# Editing a minibinder against the molybdopterin synthase sulfur carrier subunit

Our target was the molybdopterin synthase sulfur carrier subunit from Pezizomycotina.

Target sequence: MSTFQIHYFASASTYTGRNTESLPAPLPLSSLFDTLEAKYPGIKEKVLSSCSISLGDEYVDLVSDGEKSGNEGLLIQGGDEVAIIPPVSSG

Starting binder, the initial baseline: SPAALAAKVTKKRRFIRMIKKQFKKDLNRAIAMMRGENPEEAEEEEVGEDEEISLEELEARVKQLSGAPYLLAKSNFDLLKVAEAELAALEAQQ

In silico complex, binder last:
């Protein structure tokens, strides 16, 4: 069984009640937000809409006007690390 | 294998560097907002290049905040310290 690690920062940590957890891999990058929403109802609107996401050492764009072909078919693999990084200031 | 361990170390080091860059941008923005300065300018100015970012530098910025931003920033800083310790443990296995 392979897994990836996801790290919740700032308000994401508060919303989920944890700092990190392991999730089953592989997971399509395009499915990450829906997977999190199923586990933590409301997280897409309350946290993910304003956060930065990293996959390994790259920022990824999951919700913006940047729907380039580069994101299609990307899988989060076993051993990968993902970070959910909302701003520390509310605004 | 030694090659697999080296790759794992490199991957984690790059991941941590990315998190430090984002965290510094967030800290600079939050500090600017607290001071009534331009948050977008502060965010850009401080993270321009391949800057090496120490935990001490980040901690100094965290300590400039107060209230809820401080608590969130402190939480992020503590998580980053754990990640750094994990990296150091991996490096020690080489």
């Amino acid at each position: 069984m392979s897994t990836f690690q996801i790290h919740y920062f700032a308000s994401a940590s508060t919303y989920t009640g944890r700092n990190t957890e392991s999730l089953p891999a592989p997971l399509p990058l395009s499915s990450l937000f829906d997977t999190l929403e199923a586990k933590y109802p409301g997280i897409k609107e309350k946290v993910l809409s304003s956060c930065s996401i990293s996959l390994g050492d790259e920022y990824v764009d999951l919700v913006s006007d940047g729907e380039k072909s580069g994101n299609e078919g990307l899988l989060i693999q076993g051993g990968d690390e993902v970070a959910i990084i909302p701003p520390v200031s509310s605004g | 294998s030694p090659a697999a361990l080296a790759a794992k170390v490199t991957k984690k080091r790059r991941f941590i560097r990315m998190i430090k860059k984002q965290f510094k941008k967030d800290l600079n923005r939050a500090i600017a907002m607290m001071r009534g300065e331009n948050p977008e300018e502060a965010e850009e100015e401080e993270v321009g290049e391949d800057e090496e970012i120490s935990l001490e530098e980040l901690e100094a910025r965290v300590k400039q905040l107060s209230g809820a931003p401080y608590l969130l920033a402190k939480s992020n800083f503590d998580l980053l310290k754990v990640a750094e310790a994990e990296l150091a443990a991996l490096e020690a296995q080489q």

All the structures and binding effects described here were predicted by computer, and none was measured.

## 1. Phe15Leu and Ala73Val

The first candidate combined Phe15Leu in binder helix 1 with Ala73Val in helix 4, and its predicted affinity was much lower. Phe15 had rested against the target's His7, Gly56, Glu81, Val82 and Ala83, while Ala73 only grazed target Val88. Leucine may have covered that broad patch less well than a flat ring, but no reliable pose emerged to show it.

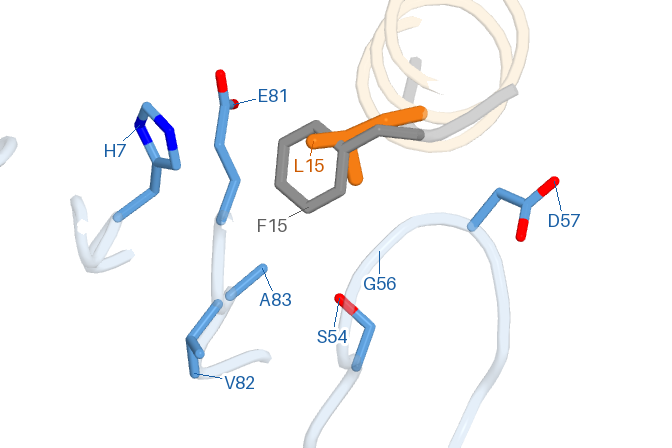
Phe15Leu near target His7, Gly56 and Glu81, with the old side chain gray, the new one orange and target residues blue. The close-ups each come from a single predicted structure, whose polar contacts are dashed; the text follows the consensus of the predictions, so the two can differ.

## 2. Phe15Tyr and Met18Tyr

Two helix 1 edits, Phe15Tyr and Met18Tyr, were together predicted to destabilize the complex. Met18 had lain along target Ser54, Asp57, Glu58 and Tyr59. The candidate could not be placed with confidence, so crowding by the added hydroxyl at 15 or the rigid ring at 18 remained a guess.

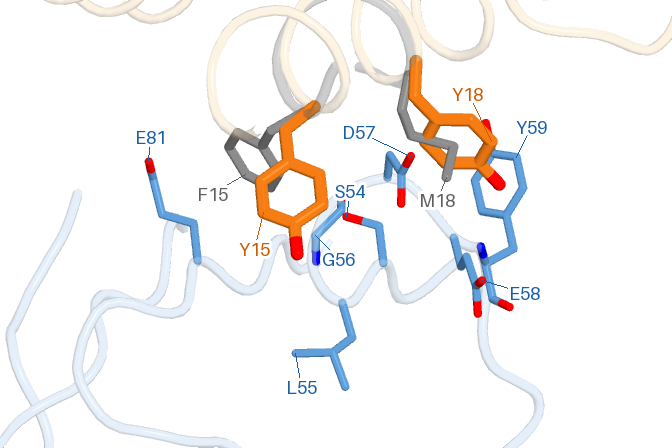
Phe15Tyr and Met18Tyr laid onto the baseline pose, near target Gly56, Asp57 and Tyr59.

## 3. Lys12Tyr and Asp26Ile

With Lys12Tyr and Asp26Ile, both in helix 1, predicted affinity was essentially unchanged. Lys12's salt bridge to target Glu81 became simple packing, while Ile26 settled against target Ile85 and Val88, which the aspartate had only brushed. A hydrophobic gain may have offset an electrostatic loss, and the baseline stayed.

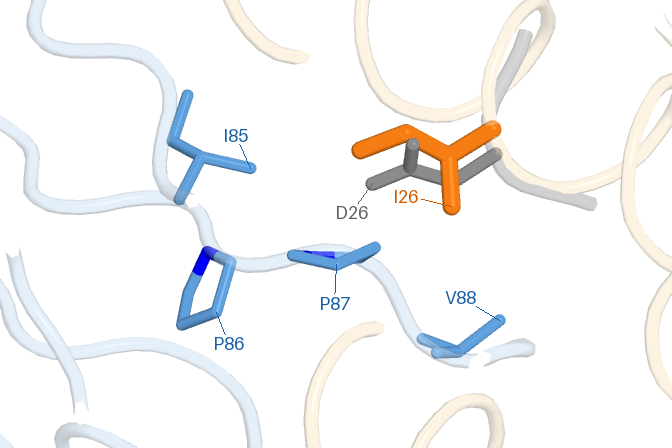
Asp26Ile beside target Ile85, Pro86, Pro87 and Val88.

## 4. Arg14Pro and Phe15Tyr

Pairing Arg14Pro with Phe15Tyr sharply lowered predicted affinity. Arg14 had leaned on target Asp57, and the candidate gave no dependable pose. Proline lacks the backbone hydrogen that a helix uses for bonding, so it plausibly distorted helix 1, although the tyrosine could also have contributed.

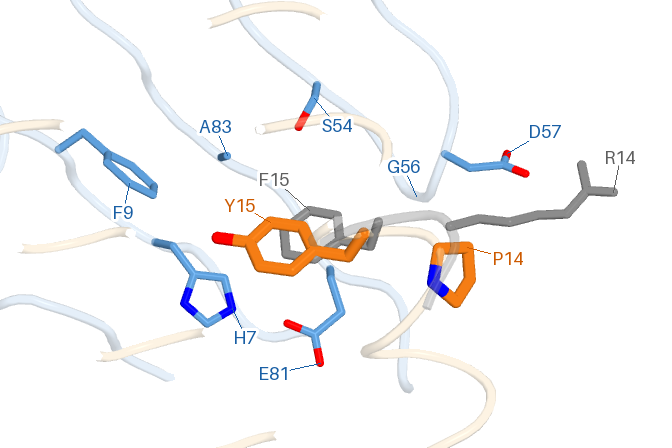
Arg14Pro and Phe15Tyr near target His7, Asp57 and Glu81.

## 5. Pro69Phe and Asn76Met

In helix 4, Pro69Phe with Asn76Met was predicted to destabilize the complex severely. Pro69 had hardly reached target Val88, but Asn76 had packed against target Phe9 and Ala10 and hydrogen-bonded to the Ala10 backbone. Methionine has no side-chain amide for that bond, which was one possible cause, though the new contacts were too uncertain to read.

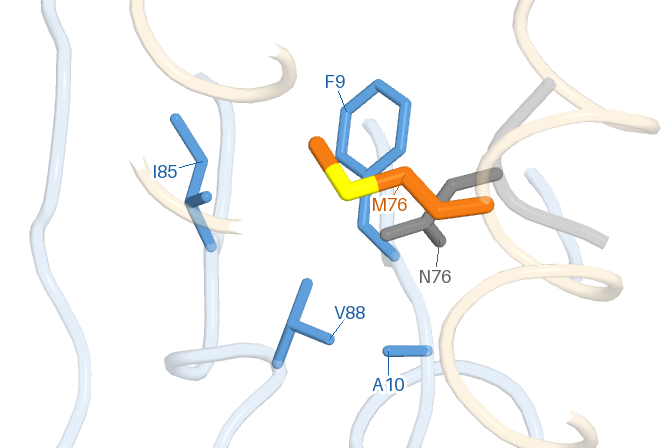
Asn76Met near target Phe9, Ala10, Ile85 and Val88.

## 6. Phe15Tyr and Ala30His

Predicted affinity was far lower for Phe15Tyr with Ala30His. Ala30, further along helix 1, had skimmed target Val88 and Ser89, where histidine may have been too bulky. Like the earlier Tyr15 candidates, this one had no trustworthy pose, which cast suspicion on the hydroxyl without isolating it.

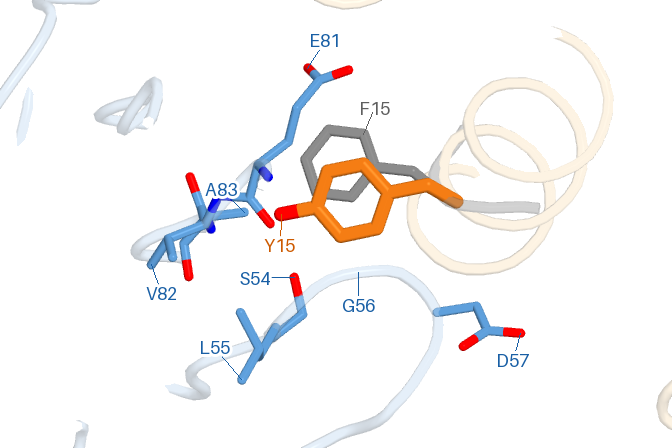
Phe15Tyr laid onto the baseline pose, near target Gly56, Glu81 and Ala83.

## 7. Thr10Glu and Met18Arg

Thr10Glu and Met18Arg left predicted affinity about where it was, and neither was kept. Position 10 in helix 1 had no lasting target contact in either form. Arg18 gave up methionine's packing with target Ser54 and Tyr59, but stayed against the acidic Asp57 and Glu58 and hydrogen-bonded to the Asp57 backbone, apparently an even trade.

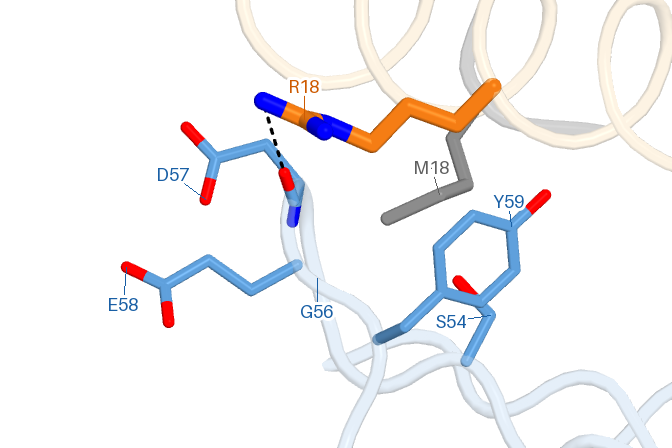
Met18Arg beside target Ser54, Asp57, Glu58 and Tyr59.

## 8. Leu79His

A single helix 4 edit, Leu79His, gave much higher predicted affinity and became the baseline. What did histidine add? It preserved leucine's packing against target Phe9 and Asn19, reached target His7 with both packing and a hydrogen bond, and bonded to the backbone of target Tyr8 and Asn19. A flat ring with polar nitrogens seemed well suited to this mix of aromatic side chains and accessible backbone, even though binder Gln22 lost touch with target Ile85.

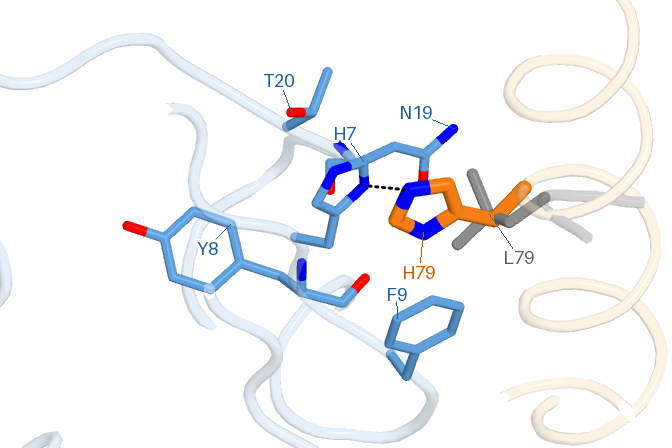
Leu79His among target His7, Tyr8, Phe9 and Asn19.

## 9. Phe15Asn and Met18Lys

Against that new baseline, Phe15Asn with Met18Lys was predicted to destabilize the complex greatly. Phe15 had covered target His7, Gly56, Glu81 and Ala83, and Met18 had met target Asp57 and Tyr59. No convincing pose resulted, but a small polar amide was probably a poor substitute for the nonpolar ring.

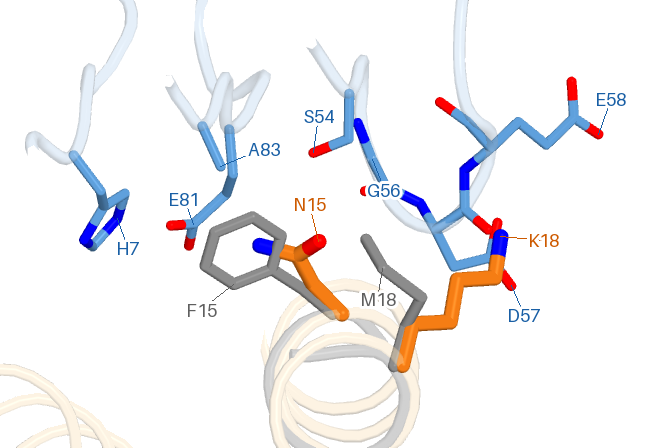
Phe15Asn and Met18Lys laid onto the baseline pose, near target His7, Asp57 and Glu81.

## 10. Asp26Ile and His79Gln

For Asp26Ile with His79Gln, predicted affinity fell steeply. Binder position 26 touched target Val88 either way. Gln79 kept the backbone bonds to target Tyr8 and Asn19 and the packing with Phe9 and Asn19, but lost both interactions with His7. Binder Leu72 also slipped off target Ser11. Since Asp26Ile had appeared in a neutral pair, the missing histidine ring was the likelier cause.

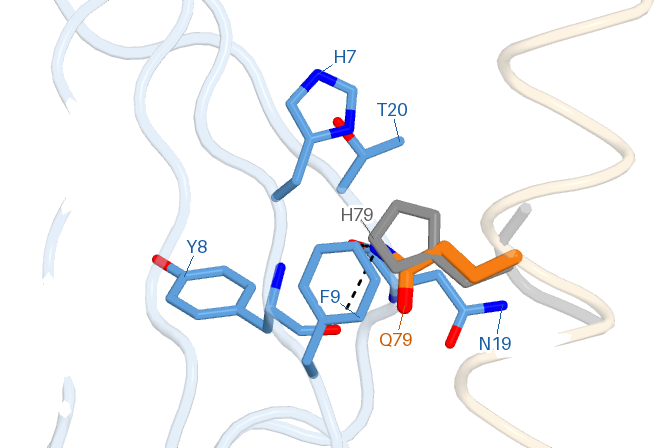
His79Gln near target His7, Tyr8, Phe9 and Asn19.

## 11. Leu72Glu and Ala83Leu

Leu72Glu and Ala83Leu, both in binder helix 4, were predicted to stabilize the complex and were carried forward. Glu72 exchanged leucine's contacts with target Ala10, Ser11 and Val88 for packing and a backbone hydrogen bond at target Ser89. Leu83 just reached target His7 and Phe9, where alanine had made no steady contact.

Elsewhere, binder Lys12, Met18 and Ile19 gained packing with target Glu81, Glu58 and Ala83 respectively, while binder Asp26 left Val88. With changes so dispersed, neither edit could claim the credit.

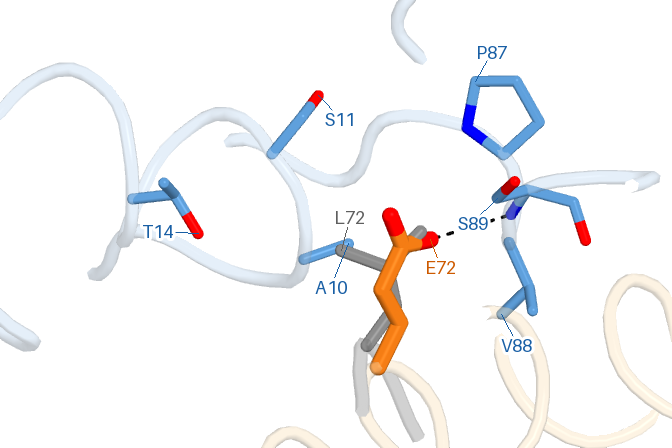
Leu72Glu near target Ala10, Ser11, Val88 and Ser89.

## 12. Ile19Val and Glu72Leu

Ile19Val with the reversal Glu72Leu raised predicted affinity, giving a baseline with Val19, His79 and Leu83. In helix 1, the shorter Val19 held on to target Phe9 but no longer met target Ala83. Leu72 gave up the bond to target Ser89 and returned to the nonpolar Ala10 and Val88. Binder Met33 and Pro69 lost contacts with target Ser90 and Gly91, respectively. These changes did not readily explain the gain.

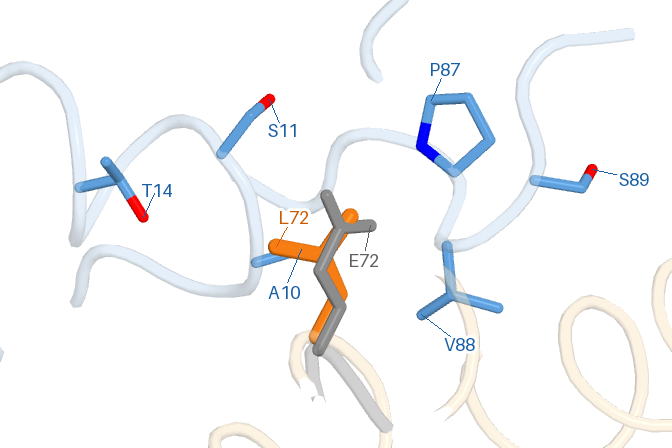
Glu72Leu near target Ala10, Val88 and Ser89.

## 13. Phe15Ser and Arg29Leu

The candidate carrying Phe15Ser and Arg29Leu had far lower predicted affinity. Its pose was uncertain, but the chemistry suggested two losses in helix 1. Serine was probably too small to span Phe15's patch, and leucine's side chain could not reproduce Arg29's hydrogen bond to the backbone of target Gly91.

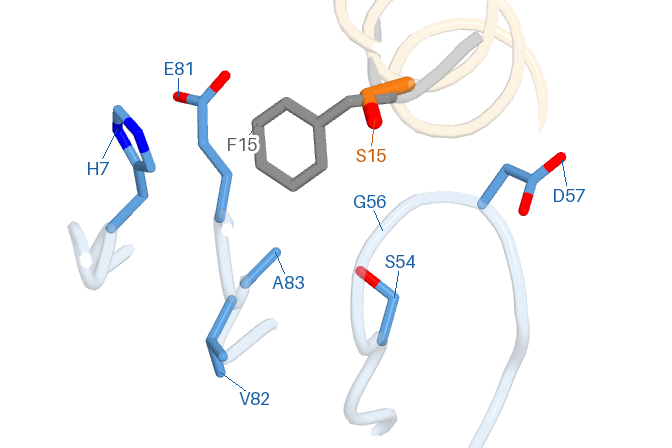
Phe15Ser laid onto the baseline pose, near target His7, Glu81 and Ala83.

## 14. Gln22Tyr and Ala73Phe

Together, Gln22Tyr and Ala73Phe were predicted to destabilize the complex strongly. Gln22, in helix 1, had hydrogen-bonded to target Ser52 and Tyr59. Tyr22 lost both bonds and lay against target Ile85, Pro86 and Val88, bonding to the Pro86 backbone, while Phe73 found no steady partner. Binder Lys11 lost its salt bridge to target Asp80, and binder Glu86 came near the like-charged target Glu81. The bulky rings may have shifted the whole binder.

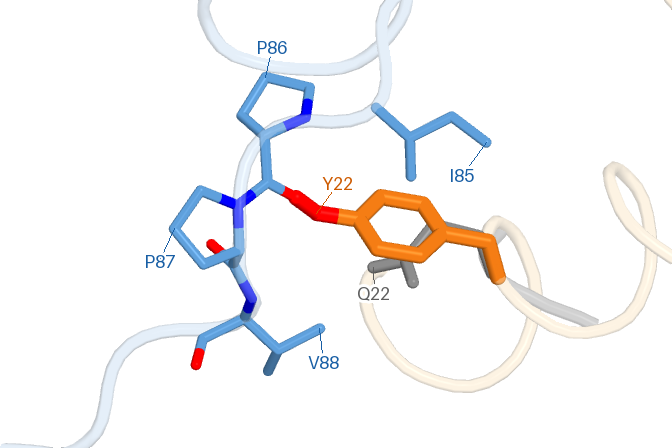
Gln22Tyr near target Ile85, Pro86 and Val88, with the old binder laid onto the new pose.

## 15. Phe15Met and Ala30Ser

Predicted affinity was lower with Phe15Met and Ala30Ser. Ser30, like alanine, only skimmed target Val88 and Ser89. Met15 retained target His7, Glu81 and Ala83 but missed Gly56 and Val82, suggesting that a flexible hydrophobic chain only partly replaced the ring. Despite some new contacts elsewhere, binder Gln22 and His79 lost their respective hydrogen bonds to target Tyr59 and His7.

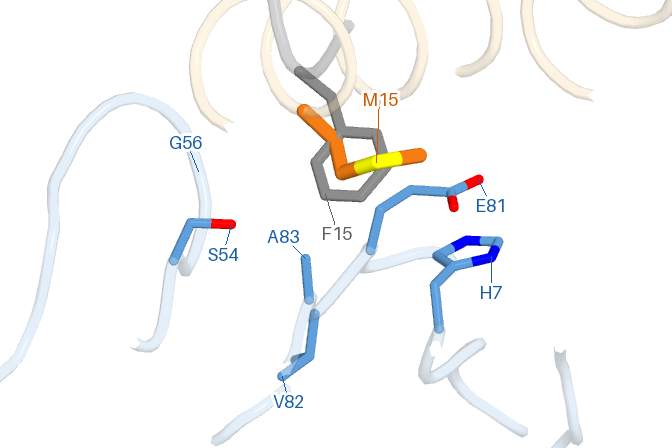
Phe15Met among target His7, Gly56, Glu81, Val82 and Ala83.

## 16. Gln22Ile and Leu72Glu

Gln22Ile with Leu72Glu made no appreciable difference to predicted affinity, so the baseline stood. Ile22 kept the packing with target Ser52, Tyr59 and Ile85 without glutamine's hydrogen bonds, and binder Met18 lost some packing. Meanwhile, Glu72 bonded to the side chain and backbone of target Ser89, and binder Asp26 and Arg29 bonded to the backbone of target Val88. The gains and losses may simply have cancelled.

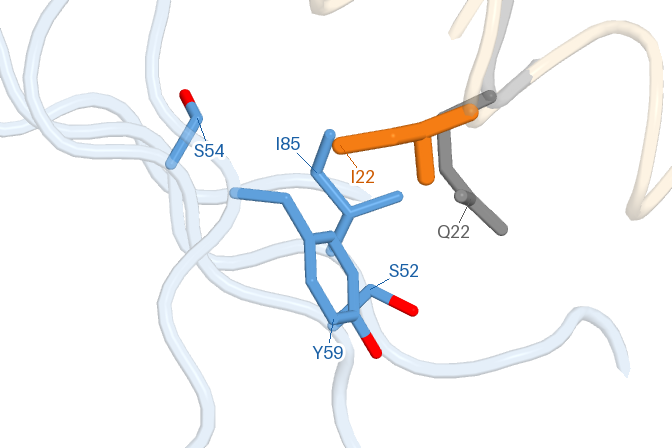
Gln22Ile beside target Ser52, Tyr59 and Ile85.

## 17. Phe15Thr

On its own, Phe15Thr made predicted affinity much lower. Of the ring's partners on the target, the short, branched threonine reached only Glu81. The hydrogen bonds from binder Gln22 to target Tyr59 and from binder His79 to target His7 also disappeared, and new backbone bonds involving Tyr59 evidently did not compensate. Here the loss belonged to one edit, and it suggested that Phe15 both filled its patch and helped seat other binder residues.

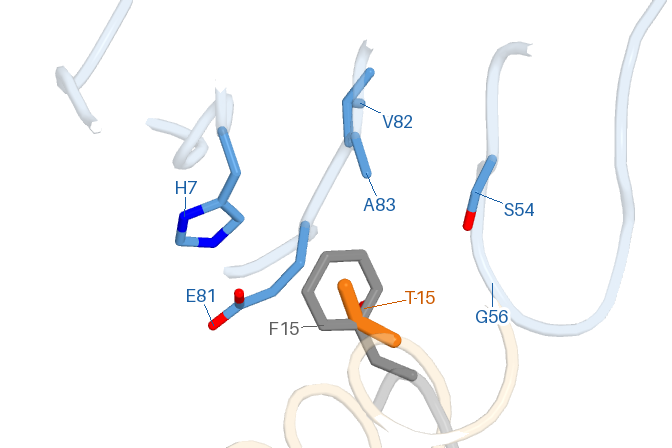
Phe15Thr near target His7, Gly56, Glu81 and Ala83.

## 18. His79Leu

The reversal His79Leu was predicted to destabilize the complex. Leucine still touched target Phe9 and Asn19, but the His7 interactions and the bond to the Tyr8 backbone vanished, and binder Glu86 again approached target Glu81. Hydrophobic packing alone apparently fell short of what histidine offered.

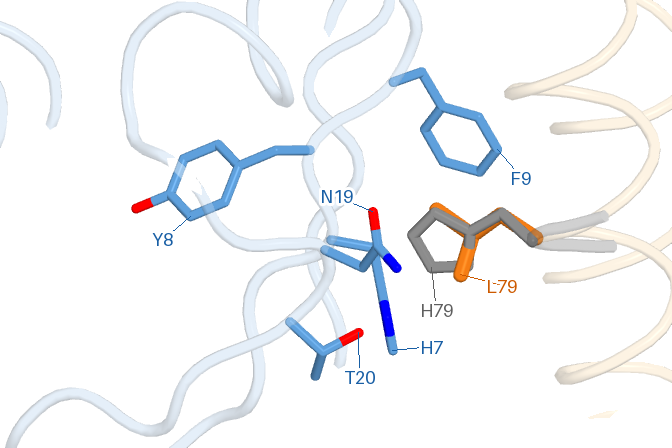
His79Leu near target His7, Tyr8, Phe9 and Asn19.

## 19. Lys11Ala and Asn76Met

Lys11Ala with Asn76Met brought a large drop in predicted affinity. Alanine removed helix 1's salt bridge to target Asp80. Met76 lay against target Phe9 and Ile85 but lost asparagine's packing and backbone hydrogen bond at Ala10. Either polar loss could have mattered, and closer packing of binder Leu83 against target Phe9 did not rescue the candidate.

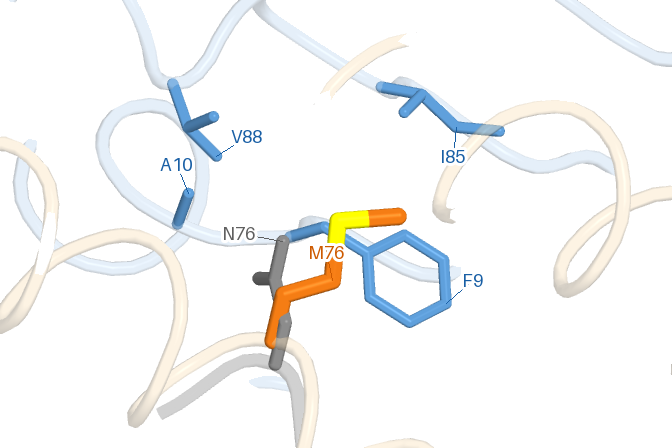
Asn76Met beside target Phe9, Ala10 and Ile85.

## The overall design and what the target favored

The best design was candidate 12, which carried Ile19Val, Leu79His and Ala83Leu. Its interface was confidently modelled, and its predicted affinity was far higher than the starting binder's.

Final sequence: SPAALAAKVTKKRRFIRMVKKQFKKDLNRAIAMMRGENPEEAEEEEVGEDEEISLEELEARVKQLSGAPYLLAKSNFDHLKVLEAELAALEAQQ

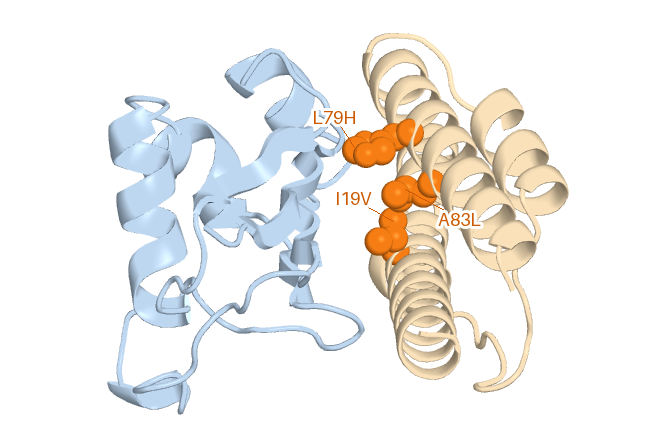
The whole final complex, with the target pale blue, the binder pale orange and the side chains that differ from the start as orange spheres.

So what did this target want? The predictions most clearly favored two binder rings: phenylalanine at 15, spread across target His7, Gly56 and Glu81 to Ala83, and histidine at 79, combining packing with hydrogen bonds around target His7, Tyr8 and Phe9. Single edits supported both.

Paired edits pointed more tentatively to a positive charge at binder position 11 for target Asp80, and to asparagine at 76 for the target's Ala10 backbone. The best design also placed the hydrophobic Val19 and Leu83 near target Phe9, though neither was tested alone. There seemed to be more latitude for methionine or arginine at binder position 18, glutamine or isoleucine at 22, and leucine or glutamate at 72.

The predictions disfavored every candidate that replaced Phe15, even with tyrosine, and both that replaced His79. Less conclusively, they also argued against proline within helix 1 and bulky aromatic side chains at binder positions 22 and 73.